Biochemist: We have a 63-residue minibinder and a cupredoxin domain-containing protein from Roseobacteraceae.

Target: MRKLTDTINRRVFGALLGAKLGVLATGASAYTRSLNQRSQAHTVTIKRFRFVPEHLEIKVGDIVEWVNEDNAPHTATEDNVVWDTGNLEKSEWAQIEFKEAATYNYICAYHPHMKGTLTVLA

Starting binder: RPLPLRPSQRAMARFFRYWGEKNGVPPSEVEALIEQAVREDPGEEDPNEFEYRPFERLERLAQ

Folding the sequences together gives this model.
Amino acid sequence: MRKLTDTINRRVFGALLGAKLGVLATGASAYTRSLNQRSQAHTVTIKRFRFVPEHLEIKVGDIVEWVNEDNAPHTATEDNVVWDTGNLEKSEWAQIEFKEAATYNYICAYHPHMKGTLTVLA
Amino acid sequence: RPLPLRPSQRAMARFFRYWGEKNGVPPSEVEALIEQAVREDPGEEDPNEFEYRPFERLERLAQ
Repeated sequence: MRKLTDTINRRVFGALLGAKLGVLATGASAYTRSLNQRSQAHTVTIKRFRFVPEHLEIKVGDIVEWVNEDNAPHTATEDNVVWDTGNLEKSEWAQIEFKEAATYNYICAYHPHMKGTLTVLA
Repeated sequence: RPLPLRPSQRAMARFFRYWGEKNGVPPSEVEALIEQAVREDPGEEDPNEFEYRPFERLERLAQ
């Protein structure tokens, strides 16, 4: 019988920490507007054994952050394991940048009843 | 003869046994909570009643 061990323990950190909010100095508004138009960060909160929002639509180049607010551990694992946040304990988070247009269905690997979708538009 | 569990119920049972053992919940109490959760299962449309509330009960036993 297969045990519930972490199938993939991956952490992707720091992608959003490089955002250049400090470039908002006087006279830099066009630069700031251009940065905001190129990529955005989105948050999916894992709470009460649900992904919130359950269905998320982003654009190629955007970053999604999954944050676990439950006491139980969770993952966000794409159905064919094309991507996986790995194990997220309470308050842990992981970030994934999406570089291709696609529609993904995903689950928590511990709790396969927890389902979400992610649509990446070109 | 035990009734067949649906895949989500089997996953819940495996997770409860793993988590309960790791956190010191007696196996008999884990099994009782699994049986209760299966008996009360509202189906996939209500994850709070299927997963979250049974897990809260297991968590309280570990305290």

How does the binder sit?

Structural biologist: It lies mostly against loops. From its first helix, S8 touches target H113, A11 touches P112, and F15 meets P73, Y110 and H111. Its third helix covers the target's R48, F49, R50, N71 and A72. All the structures and binding effects here are predictions from computer models, not measurements.

Biochemist: Binder P54, in the third helix, has no steady target contact. What happens to binding if we go with P54->Q?

Structural biologist: It improves greatly in the prediction, and this becomes the running best. Q54 makes no steady contact either, but binder N48 gains hydrogen bonds to the backbone of target F49 and H113, and binder P47 now touches H113. Removing a proline probably lets the helix settle into a better shape.

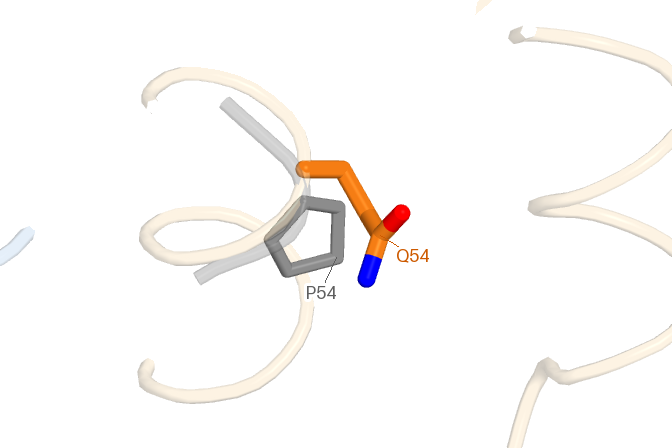
P54->Q, with no target residue near enough to draw; close-ups show old side chains in gray, new ones in orange and target residues in blue. In every panel, a dashed line is a polar contact in that particular model; only those that persist from model to model count as bonds in the text.

Biochemist: Binder E51 now rests on target F49 and hydrogen-bonds to H113. Summarise the consequence of E51->F.

Structural biologist: Sharply reduced predicted binding. The model finds no convincing placement for the binder. A bulky ring may not fit this partly polar spot.

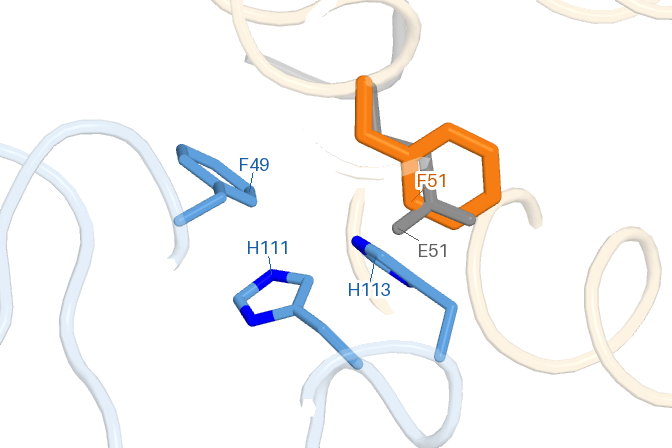
E51->F beside target F49, H111 and H113.

Biochemist: Binder F15 lies against target P73, Y110 and H111. Which way does binding move with F15->V?

Structural biologist: Steeply downward, as modelled. Valine reaches the same residues, but binder W19 loses P73 and N48 loses its bond to the H113 backbone. Binder Y18 picks up P73 and E89, suggesting that the helix shifts around the smaller side chain.

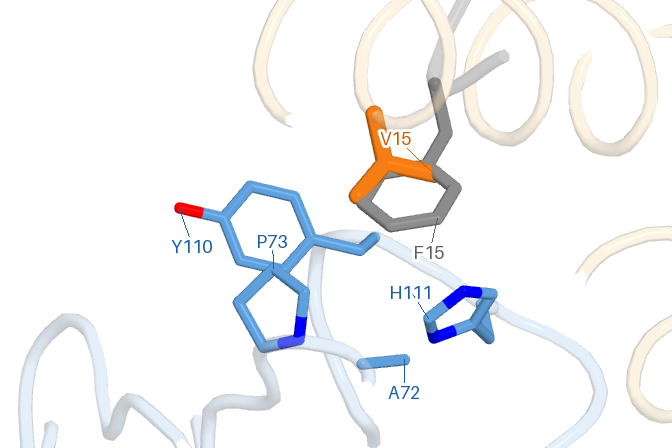
F15->V beside target A72, P73, Y110 and H111.

Biochemist: Binder D46, in a loop, forms a salt bridge with target R50. What happens with D46->Q?

Structural biologist: Nothing really; predicted binding is roughly unchanged, and we keep D46. Glutamine has no steady contact, so the bridge seems to add little.

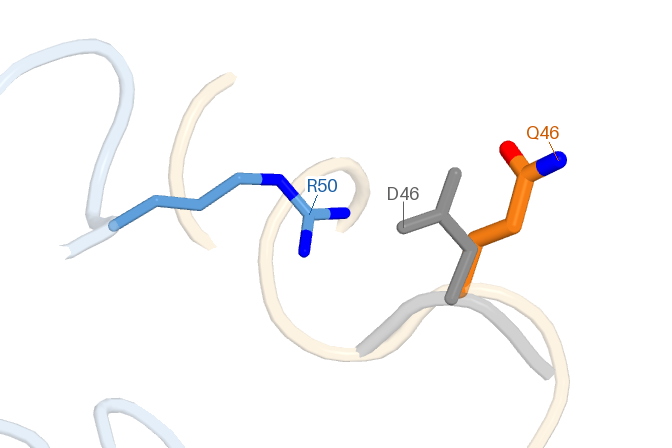
D46->Q beside target R50.

Biochemist: Binder E49 forms a salt bridge with target R48, and Y52 leans on R48 and F49. What is the consequence of E49->A with Y52->H?

Structural biologist: Much weaker computed binding. Histidine keeps the tyrosine's partners, but the bridge goes, as does binder E51's bond to H113. The lost charge or the smaller ring could be responsible.

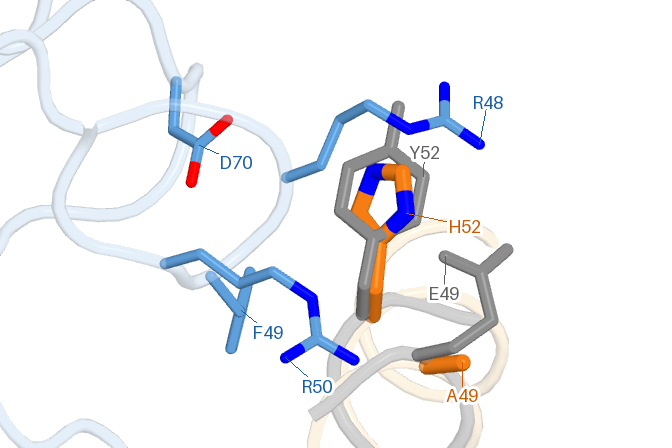
E49->A and Y52->H beside target R48, F49, R50 and D70.

Biochemist: Binder A11 touches target P112, while N48 nestles against F49, R50 and H113, with those backbone hydrogen bonds. Which direction for A11->L with N48->D?

Structural biologist: Far downward in the prediction, with no reliable pose. Leucine could crowd P112, or aspartate could disturb the hydrogen bonds; this design can't separate them.

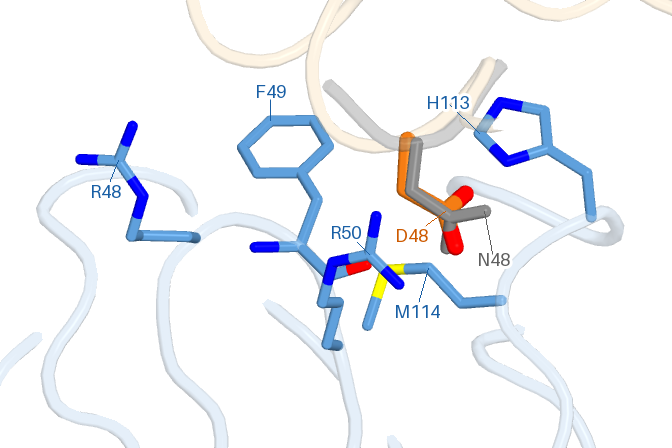
N48->D beside target R48, F49, R50, H113 and M114.

Biochemist: And what happens with N48->D alone, at that same backbone-binding position?

Structural biologist: Predicted binding gets much weaker. D48 stays against target F49, R50 and H113, reaches M114 and bonds to H113, but the backbone bonds are gone. Asparagine's amide can donate hydrogen bonds and a carboxylate cannot, which probably matters here.

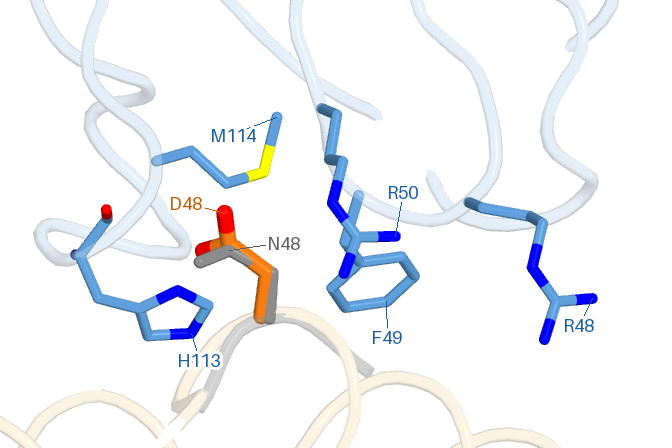
N48->D on its own, beside target R48, F49, R50, H113 and M114.

Biochemist: Binder F15 covers target P73, Y110 and H111, and E51 contacts F49 and H113. Summarise F15->Y with E51->Y.

Structural biologist: Greatly reduced binding is expected, and no dependable pose emerges. A ring at 51 is already costly by itself, so we can't judge tyrosine at 15.

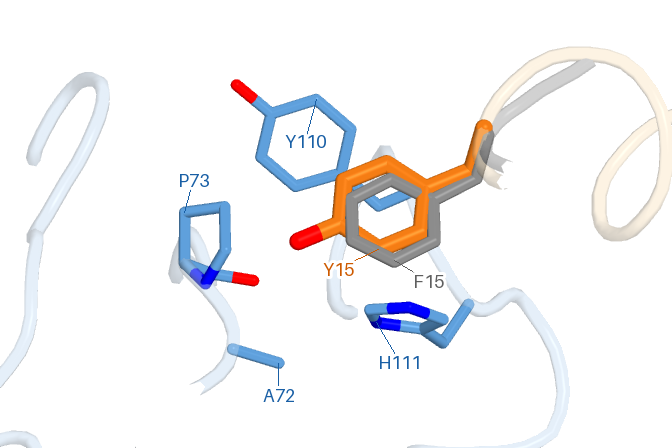
F15->Y, laid onto the earlier design's pose, beside target A72, P73, Y110 and H111.

Biochemist: Take binder E51 again, by target F49 and H113, plus Y52, on R48 and F49. Which direction for E51->I with Y52->W?

Structural biologist: Strongly downward, by prediction. I51 touches F49 and H111 without bonding to H113, and W52 keeps the tyrosine's partners. Binder N48 loses both backbone bonds, so either swap may be nudging the helix out of position.

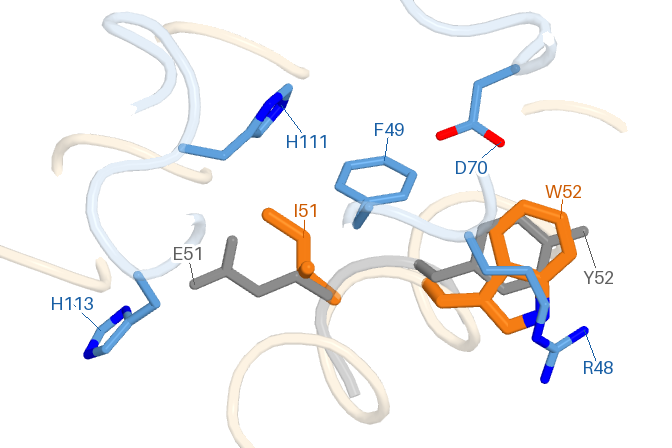
E51->I and Y52->W beside target R48, F49, D70, H111 and H113.

Biochemist: What happens at binder F15, on the P73, Y110 and H111 patch, with F15->I?

Structural biologist: Modelled binding gets far weaker. Isoleucine misses target H111, and binder Y18 again replaces W19 on P73. New hydrogen bonds from Y18 to target E89 and Y52 to R48 don't compensate. A branched side chain seems a poor substitute for the flat ring.

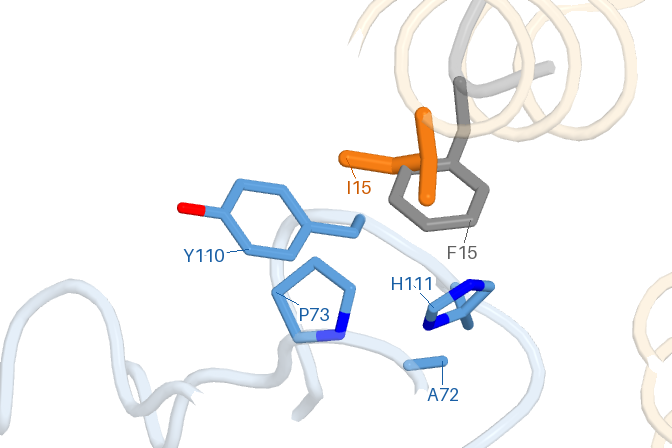
F15->I beside target A72, P73, Y110 and H111.

Biochemist: Binder W19 also rests on target P73. What is the consequence of W19->F?

Structural biologist: Heavily reduced predicted binding. Phenylalanine only grazes P73. Prolines stack well on aromatic faces, and the larger tryptophan probably supplies the necessary reach.

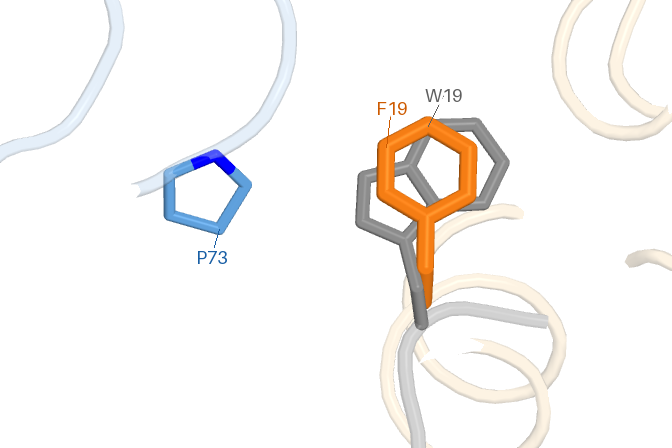
W19->F beside target P73.

Biochemist: Binder S8 touches target H113, and F15 spans P73, Y110 and H111. Which direction for S8->H with F15->A?

Structural biologist: Downward in the model, though less steeply than with valine or isoleucine. H8 touches P112 and H113, while A15 keeps only Y110. Binder N48 and E51 lose their bonds to H113. However, binder A11 and M12 now contact target Y110, and R14 bonds to the A109 backbone, which may cushion the loss.

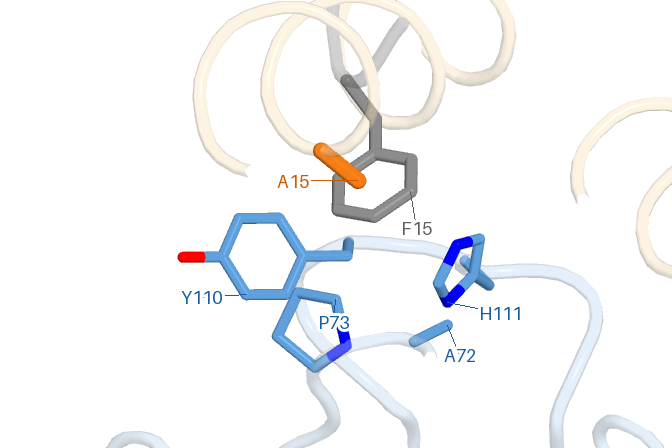
F15->A beside target A72, P73, Y110 and H111.

Biochemist: What happens if only binder S8, next to target H113, changes, with S8->Y?

Structural biologist: Very little, the prediction says, so serine stays. Tyrosine still touches H113, and binder E51 loses its bond there. Position 8 appears to have room to spare.

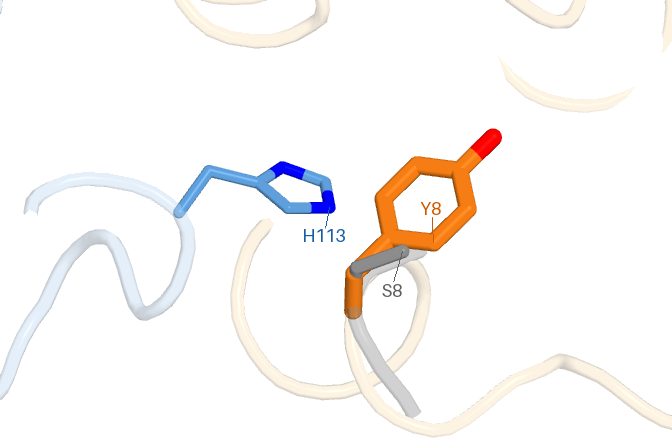
S8->Y beside target H113.

Biochemist: Binder E59 touches and hydrogen-bonds to target N71. Summarise E59->M.

Structural biologist: Reduced computed binding. Methionine keeps the contact but not the bond, and binder N48 loses its bond to the H113 backbone. The flexible chain may offer too little in exchange.

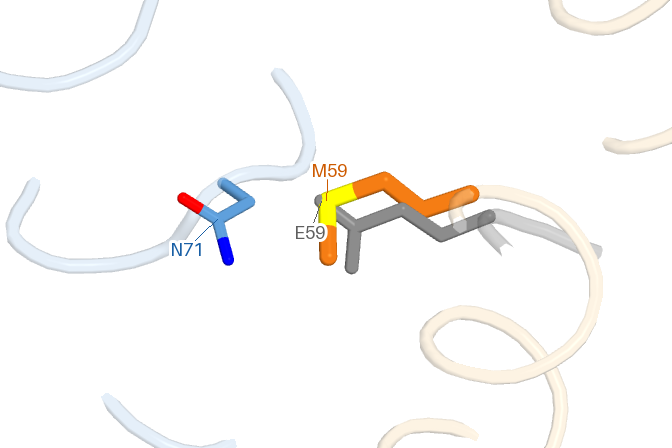
E59->M beside target N71.

Biochemist: Which direction for E51->N, where the binder's glutamate meets target F49 and H113?

Structural biologist: No real change is predicted, and we keep E51. N51 stays on F49 without bonding to H113. Binder N48 trades its F49 backbone bond for one to M114, and E49 gains a salt bridge with target R50. Modest size and polarity may matter more at 51 than charge.

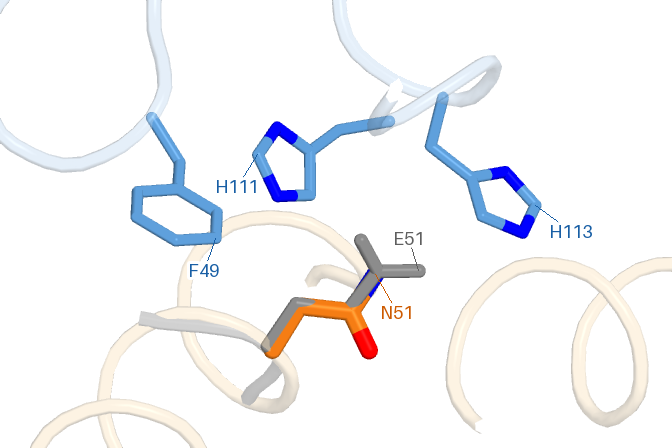
E51->N beside target F49, H111 and H113.

Biochemist: Binder P47 touches target H113, and E59 bonds to N71. What happens with P47->M and E59->W?

Structural biologist: Predicted binding improves, making this the running best. M47 stays on H113 and W59 lies against N71. Binder E56 now hydrogen-bonds to N71, and Y52 reaches target D70. E56 may be taking over the polar role while tryptophan adds surface, but neither swap can be credited alone.

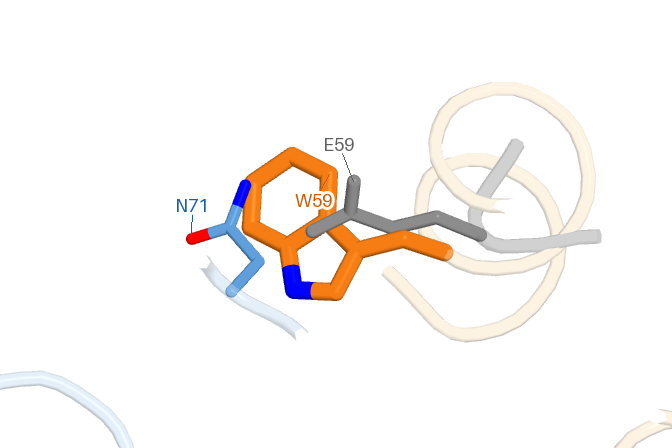
E59->W beside target N71.

Biochemist: In that design, binder F55 sits against target F49, N71 and A72. What is the consequence of F55->K?

Structural biologist: Severely reduced predicted binding, and the model can't place the binder with confidence. A flexible, charged lysine probably suits this largely nonpolar patch poorly.

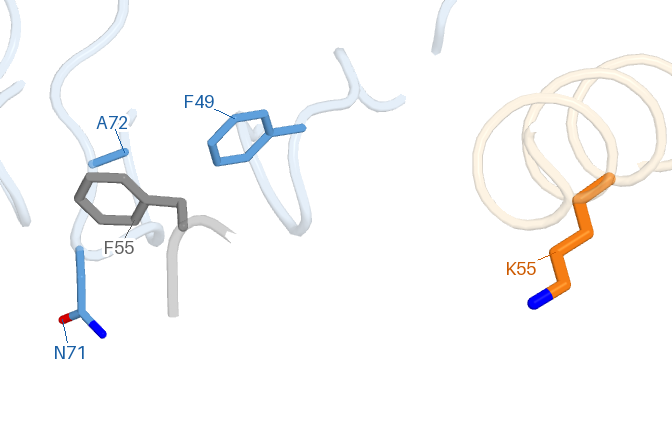
F55->K, laid onto the earlier design's pose, beside target F49, N71 and A72.

Biochemist: Which design is best overall?

Structural biologist: The one carrying P47->M, P54->Q and E59->W. It has a confidently modelled interface and is predicted to bind far better than the start.

Final binder: RPLPLRPSQRAMARFFRYWGEKNGVPPSEVEALIEQAVREDPGEEDMNEFEYRQFERLWRLAQ

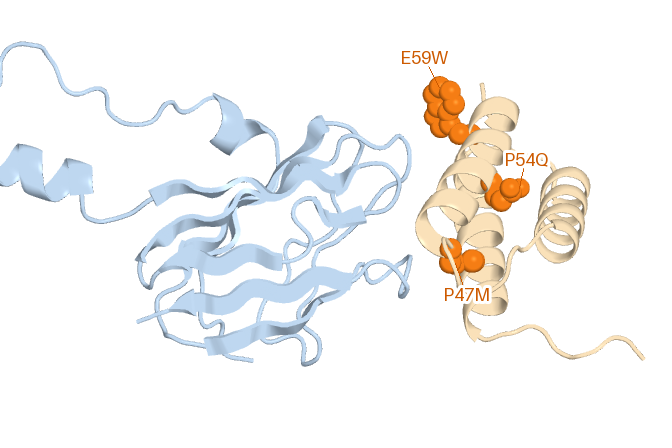
The whole final complex, with the target pale blue, the binder pale orange and side chains that differ from the start as orange spheres.

Biochemist: So what does this target want from a binder?

Structural biologist: The predictions favor aromatic rings on two patches: binder F15 and W19 around target P73, and F55 by F49 and A72, with Y52 alongside. They favor a neutral amide at 48 to bond to the target's backbone, a modest polar side chain at 51, and glutamine over proline at 54. M47 and W59 are supported only as a pair, and E49 and Y52 are safest kept together. Positions 8 and 46 tolerate the single swaps tried.

They argue against shrinking 15 or 19, aspartate at 48, bulky hydrophobic residues at 51, lysine at 55 and methionine alone at 59.